# Side-chain changes in a minibinder against a methyltransferase domain

The target is a methyltransferase type 11 domain-containing protein from the Nitrospinae/Tectomicrobia group.

Target sequence: MARILDVGSGWKQLPGAVRVDIRPQTKPHVCADLDVDRRKVRHFPFRDDAFDEVHALQVVDHFRNIVPVMEEIHRVAKPGARFVLTVAHVSSIYSWSDPVHHLHPTSRTFISFTDHPTRGGAYTRPLFRQRAFRFVFGRSLISLIPRLICLFSPWAYEKHFCWMFPANDMRFEFEVLK

Starting binder sequence: PSKEARKKIKEAIMAFLNIVIEIAEAMIKELEKRLKKLDGDDDDDERARLKRRIAEAKEIIDDATDMLKEVQKQ

The two are predicted to dock like this:
């Protein structure tokens, strides 16, 4: 059975997942503040290579410093583990409406944590390989426009059109590199 | 808004939705052609990417078709 970590799980329950959240009222398996400064290494309360999958869903934009969080996700995940990340896109009003959001990411924000040949490894060693990416849009009439543009080119959409036709979220799938 | 303005708005929405469907159908044909060229290749990431784009195009067609039906119910 795959061992799954759900970082900042909140009220949602992934079946069979070990859930970590700072809020005890969400009844996580582990109640911990994962938003620690850079000097406190090994701040996730798990051993190396413990999980086959890690999910960070709608949580990474709350961290004051994403670098140690990404390093700890990498540490606790097994080699080759699947890491799923979702987050509001920089063009989304929800990225800017929450007073505790510290990060307003683009599709390229997490490249520095990957093995990308020219932009990877800027702040850490390469931790991940990106396996999949998509923008998430609404299902309204106006949302058909950016959905079509993304069929032609997700890069052109983000570079030229996202401020007129915002994306709600982004979904990344990474493979853990060790 | 007048009855004539409402009729013109309805016609414009239907025209837009038909254009969306036409573009998405054309993109499916192009993506299926690219996917066929990958048959026998070892590029699993590109194959998966093309399949996701085809699925997204089909969802666009489904959503636009449903919207057309709702507009036509006026």
């Amino acid at each position: 059975m795959a061992r799954i970590l759900d970082v900042g799980s909140g009220w949602k329950q992934l079946p069979g997942a070990v859930r970590v959240d700072i809020r005890p009222q969400t009844k996580p398996h582990v109640c911990a503040d994962l938003d620690v400064d850079r000097r406190k290494v090994r701040h996730f309360p798990f051993r190396d290579d413990a999980f086959d999958e890690v999910h960070a869903l709608q949580v990474v934009d709350h961290f004051r410093n994403i670098v140690p969080v990404m390093e700890e996700i990498h540490r606790v995940a097994k080699p080759g583990a699947r890491f799923v990340l979702t987050v509001a896109h920089v063009s989304s009003i929800y990225s800017w409406s929450d007073p505790v959001h510290h990060l307003h990411p683009t599709s390229r924000t997490f490249i520095s944590f990957t093995d990308h040949p020219t932009r990877g490894g800027a702040y850490t060693r390469p931790l991940f390989r990106q396996r999949a990416f998509r923008f998430v849009f609404g299902r309204s009439l106006i949302s058909l426009i950016p959905r079509l543009i993304c069929l032609f080119s997700p890069w052109a959409y983000e570079k030229h059109f996202c401020w007129m036709f915002p994306a709600n979220d982004m979904r990344f799938e990474f493979e853990v590199l060790k | 808004p007048s009855k004539e303005a409402r009729k013109k708005i309805k016609e414009a929405i239907m025209a837009f939705l038909n254009i969306v469907i036409e573009i998405a159908e054309a993109m499916i044909k192009e993506l299926e052609k690219r996917l066929k060229k990958l048959d026998g290749d070892d590029d699993d990431d590109e194959r998966a990417r093309l399949k996701r784009r085809i699925a997204e195009a089909k969802e666009i067609i489904d959503d636009a078709t449903d919207m057309l039906k709702e507009v036509q119910k006026q």

All structures and effects described here come from computational predictions assessed at the binding interface, and none has been measured.

## Step 1: F16L

Changing Phe16 to leucine in the binder's first helix has a negative predicted effect. The phenyl ring rests against the target's Leu141, Leu144 and Ile145, whereas leucine makes no lasting contact. A new contact between binder Arg52 and target Ala132 does not compensate. Leucine is hydrophobic too, so the ring's reach and breadth probably matter. The starting design remains the baseline.

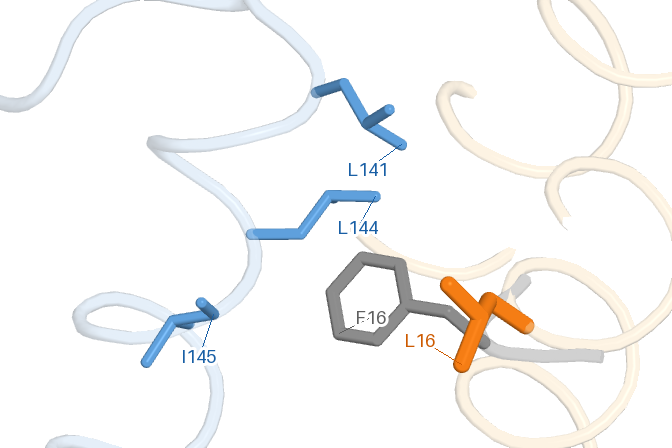
F16L beside target Leu141, Leu144 and Ile145, with the old side chain in gray, the new one in orange and target residues in blue. Here and below, any dashes link polar atoms that lie close in one sampled model; the text follows the consensus of the predictions, so the two can differ.

## Step 2: R53W

With tryptophan replacing Arg53 in the binder's second helix, the predicted effect is negative. The hydrogen bond to the backbone of target Leu151 survives, and the new ring packs against that residue. Binder Arg52 also gains a hydrogen bond to the target's Arg131 backbone. These contacts do not explain the decline, and the change is dropped.

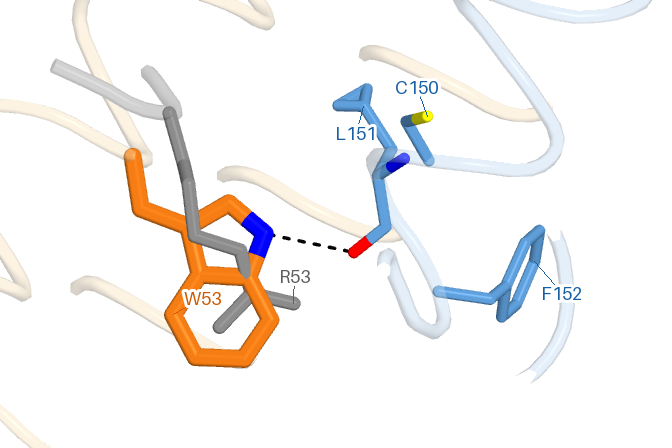
R53W with target Cys150, Leu151 and Phe152.

## Step 3: E4G

The predicted effect of E4G, near the start of the binder's first helix, is positive. Neither glutamate nor glycine has a persistent contact with the target, so the contacts offer no explanation. This variant becomes the baseline.

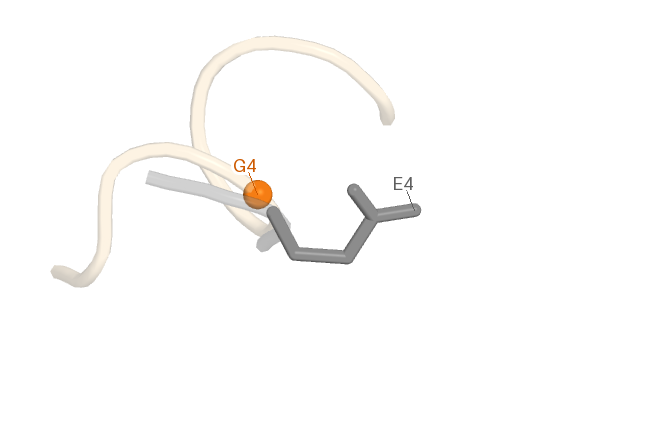
E4G, with no target residue near enough to be drawn.

## Step 4: F16N

Asparagine in place of binder Phe16 has a large negative predicted effect. The ring's packing against target Leu141, Leu144 and Ile145 gives way to a complex that cannot be modelled reliably. Asparagine is both smaller and polar, which may explain why it suits this oily patch even less than leucine. Phe16 stays.

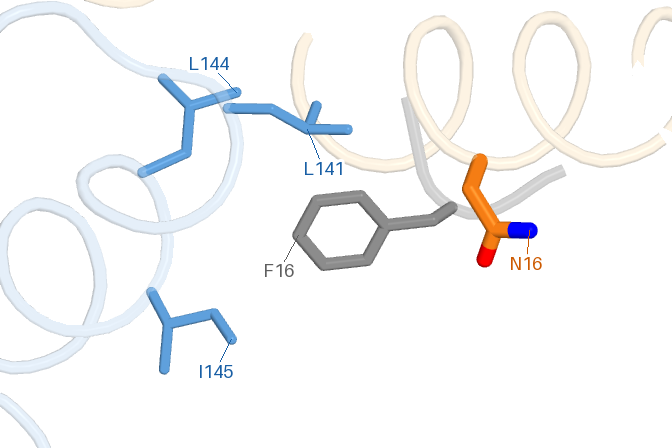
F16N near target Leu141, Leu144 and Ile145.

## Step 5: V20T

For V20T, in the binder's first helix, the predicted effect is neutral. Valine touches target Leu144 and Leu148, while threonine retains only Leu148. The two side chains share a compact, branched shape, which seems to let the site tolerate a hydroxyl group. The baseline keeps valine.

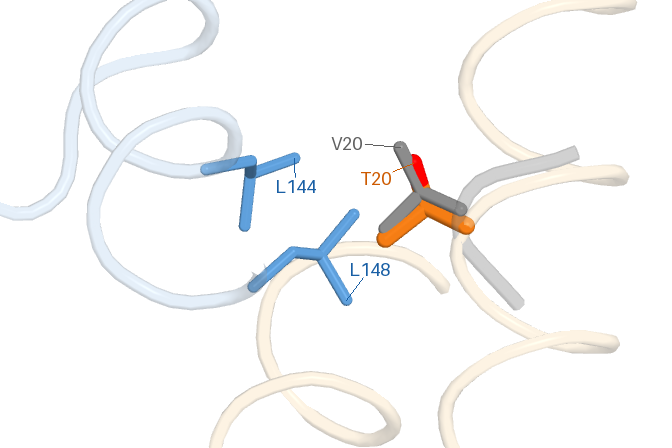
V20T alongside target Leu144 and Leu148.

## Step 6: L17F

L17F enlarges a side chain in the binder's first helix, and its predicted effect is strongly negative. Leucine lies against target Leu141, but with phenylalanine the binder's position becomes uncertain. A rigid ring may not fit here, even though one serves well next door. Leucine is retained.

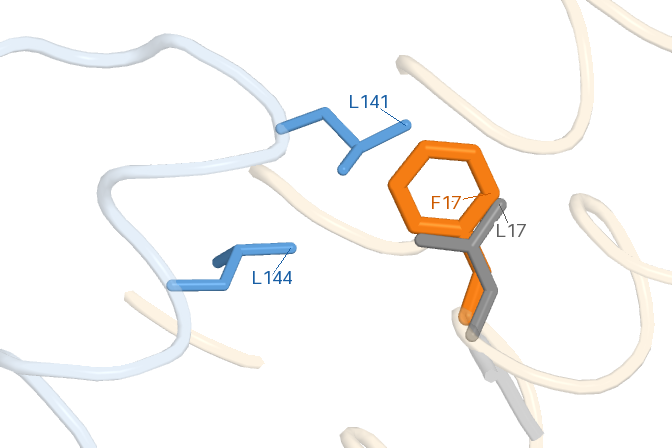
L17F next to target Leu141 and Leu144.

## Step 7: M27I

Swapping Met27 for isoleucine, farther along the binder's first helix, is predicted to have a neutral effect. Both residues pack against target Leu151 and Phe152, suggesting that this site accepts more than one hydrophobic shape. The baseline is unchanged.

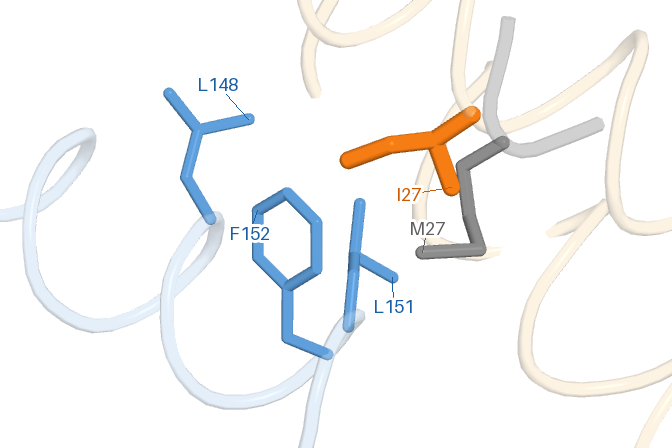
M27I with target Leu148, Leu151 and Phe152.

## Step 8: A57D

A large negative predicted effect follows from A57D in the binder's second helix. Alanine's methyl group sits against target Leu151, and the aspartate variant yields no dependable model of the complex. Aspartate adds both bulk and charge beside a nonpolar residue, and either could be responsible. The change is discarded.

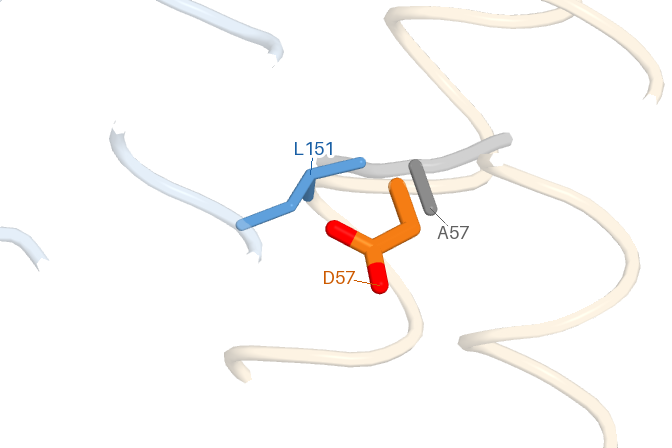
A57D beside target Leu151.

## Step 9: I60K

When lysine replaces Ile60 in the binder's second helix, the predicted effect is strongly negative. Isoleucine nestles among target Arg147, Leu148 and Leu151, whereas the lysine variant cannot be placed with confidence. A likely cost is burying a positive charge among leucines and close to an arginine. The baseline stands.

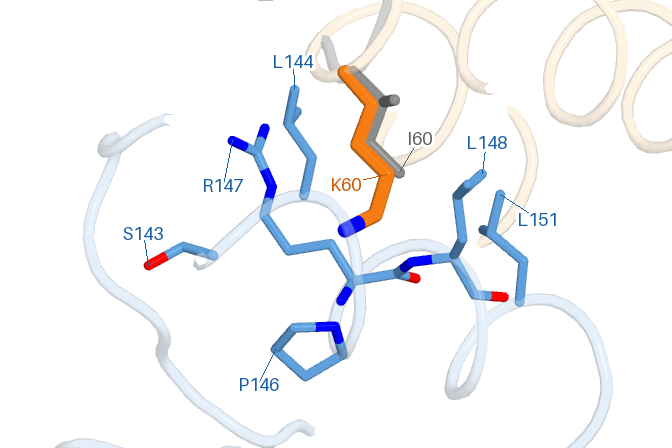
I60K laid onto the earlier design's pose, near target Leu144, Arg147, Leu148 and Leu151.

## Step 10: V20L

The binder change V20L has a strongly negative predicted effect. Valine fits against target Leu144 and Leu148, but leucine leaves the binding arrangement unresolved. Since threonine is tolerated, size and shape appear to matter more here than hydrophobicity alone. Valine stays.

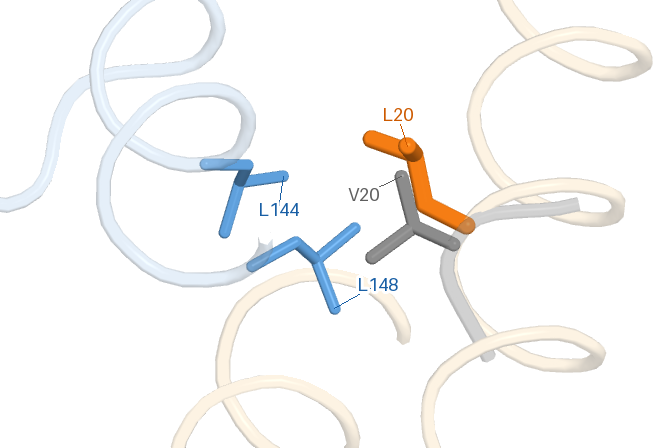
V20L near target Leu144 and Leu148.

## Step 11: I60R

Putting arginine at binder position 60 produces a large negative predicted effect. As with lysine, no trustworthy complex emerges to replace isoleucine's packing on target Arg147, Leu148 and Leu151. Both results suggest that a long, positively charged side chain is a poor match for this mostly nonpolar site. Ile60 is kept.

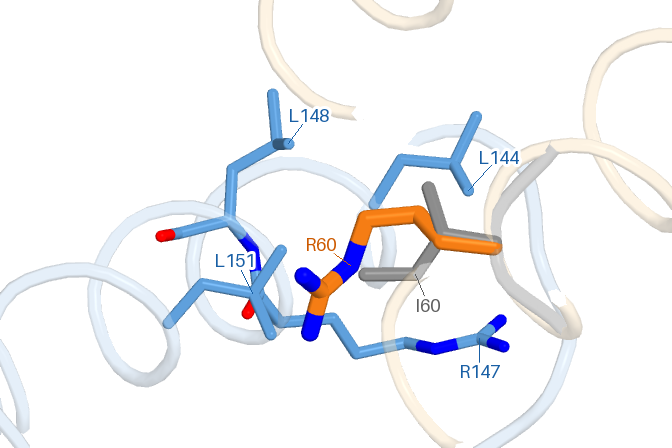
I60R placed on the earlier design's pose, with target Leu144, Arg147, Leu148 and Leu151.

## Step 12: A57I

For the binder change A57I, the predicted effect is strongly negative. Alanine contacts target Leu151, while isoleucine leaves the binder without a well-defined placement. Isoleucine is uncharged, so charge cannot be the whole story at this position, and crowding would account for both this result and the aspartate one. Alanine remains.

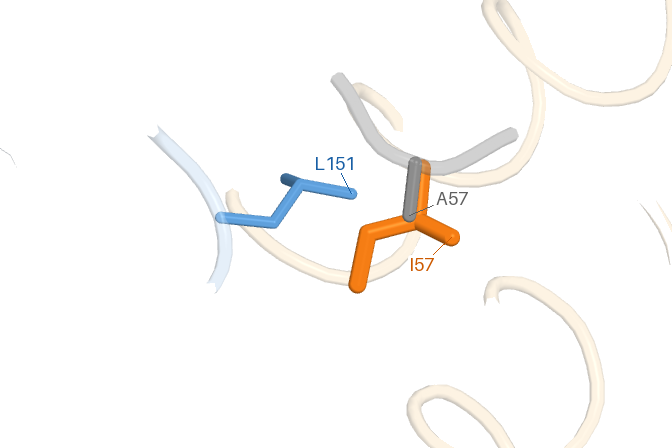
A57I next to target Leu151.

## Step 13: D63W

Replacing Asp63 with tryptophan in the binder's second helix has a large negative predicted effect. Aspartate forms salt bridges, close pairings of opposite charges, with target Arg139 and Arg147. The tryptophan variant has no reliable docked structure. Lost charge is a plausible cause, although the ring's bulk may contribute. The baseline keeps aspartate.

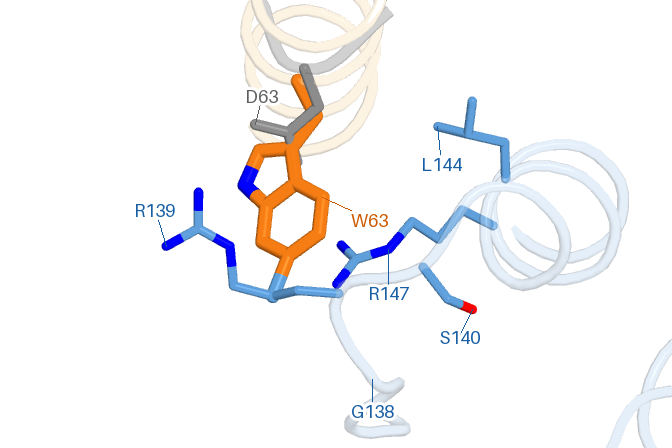
D63W among target Arg139, Ser140, Leu144 and Arg147.

## Step 14: E56R

E56R reverses a charge in the binder's second helix, with a neutral predicted effect. Glutamate only grazes target Arg134 and Leu151. Arginine packs against Arg134 but also brings like charges together, so the gain and the cost may cancel. The change is not carried forward.

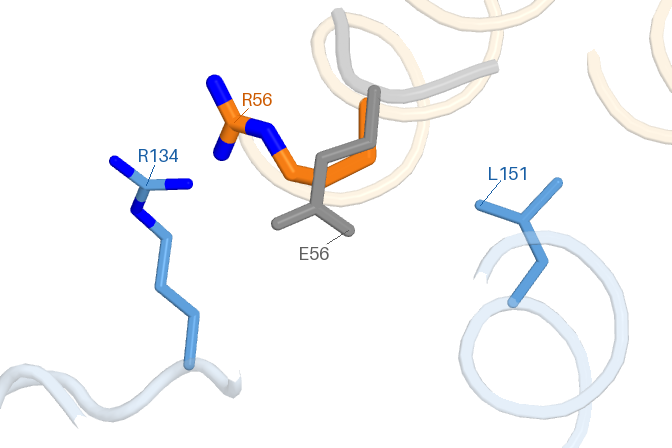
E56R with target Arg134 and Leu151.

## Step 15: A57H

Histidine at binder position 57 has a strongly negative predicted effect. Alanine's contact with target Leu151 again gives way to an uncertain complex. Aspartate, isoleucine and histidine differ in chemistry, but all are larger than alanine, making lack of room the simplest inference. The baseline holds.

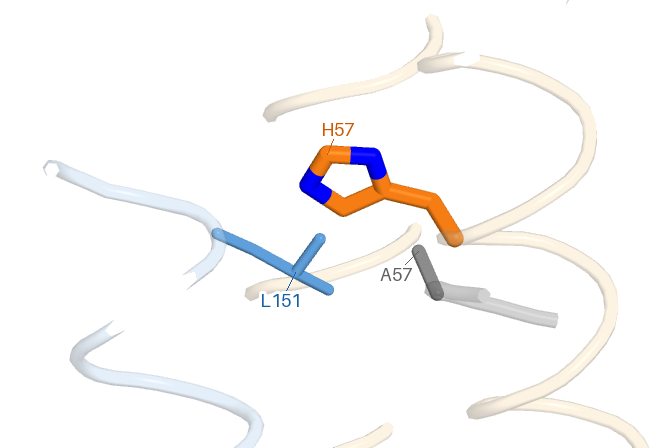
A57H alongside target Leu151.

## Step 16: R52Q

Changing Arg52 to glutamine in the binder's second helix has a positive predicted effect. Arginine rests against target Ala132, whereas glutamine forms a hydrogen bond to the backbone of Phe133 in the same strand. Binder Glu56 now packs against target Arg134, and both Glu56 and Glu59 form salt bridges with it.

Removing a positive charge near the target's Arg131 and Arg134 may ease repulsion and free the binder's glutamates to pair with Arg134. Notice that one change can alter what its neighbors do. This variant becomes the baseline.

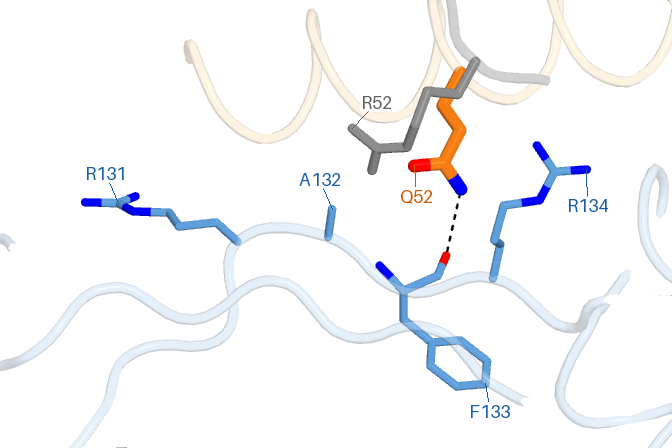
R52Q beside target Arg131, Ala132, Phe133 and Arg134.

## Step 17: R53K

The predicted effect of R53K in the binder is neutral. In the current baseline, arginine only brushes target Leu151 and Phe152, while lysine forms a hydrogen bond to the Leu151 backbone. As with tryptophan, having that bond does not ensure an improvement. Arginine is retained.

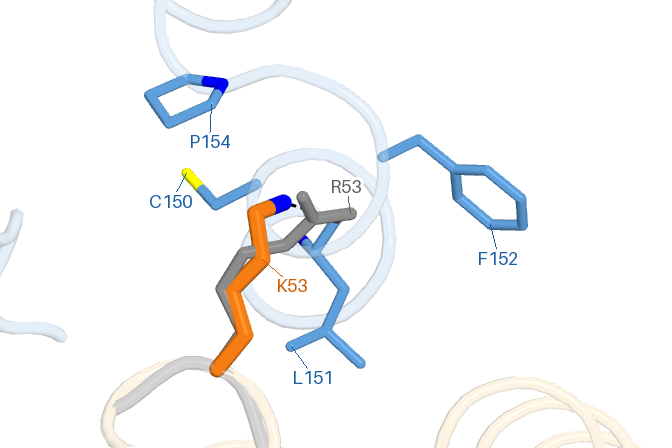
R53K near target Cys150, Leu151, Phe152 and Pro154.

## The resulting design

The best design overall carries E4G and R52Q. Its predicted improvement over the start is large, and its interface is modelled with confidence.

Final binder sequence: PSKGARKKIKEAIMAFLNIVIEIAEAMIKELEKRLKKLDGDDDDDERARLKQRIAEAKEIIDDATDMLKEVQKQ

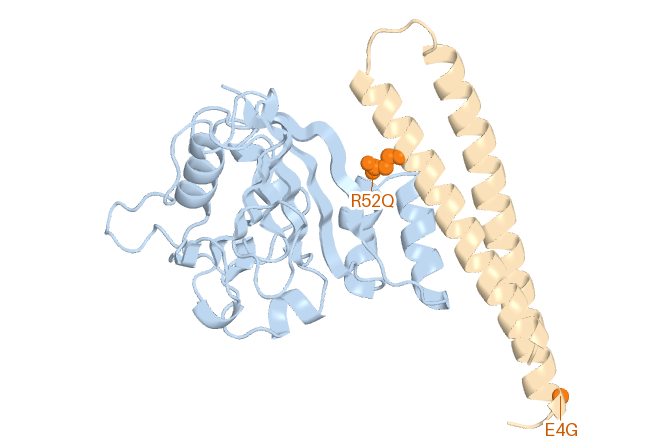
The whole final complex, with the target in pale blue, the binder in pale orange and side chains that differ from the start as orange spheres.

## What this target wants from a binder

The predictions favor closely fitted hydrophobic side chains against the target's helical surface of Leu141, Leu144, Ile145, Leu148, Leu151 and Phe152. The binder covers it with Ile13, Phe16, Leu17, Val20, Ile23 and Met27 from its first helix, and Ala57, Ile60 and Met67 from its second. The preferred choices are an aromatic ring at 16, leucine at 17, a compact branched residue at 20, a very small one at 57 and a nonpolar one at 60. Position 27 accepts methionine or isoleucine.

Around that core, the models favor acidic partners for the target's arginines. Binder Asp63 pairs with Arg139 and Arg147, Glu56 and Glu59 with Arg134, and Asp45 with Arg131. A neutral glutamine at binder position 52 suits the backbone of the target's strand. Glycine at binder position 4 is also favored, though no contact explains why.

The changes to avoid in the binder, according to these predictions, are shrinking Phe16, adding bulk at 17, 20 or 57, placing a positive charge at 60, and introducing tryptophan at 53 or 63.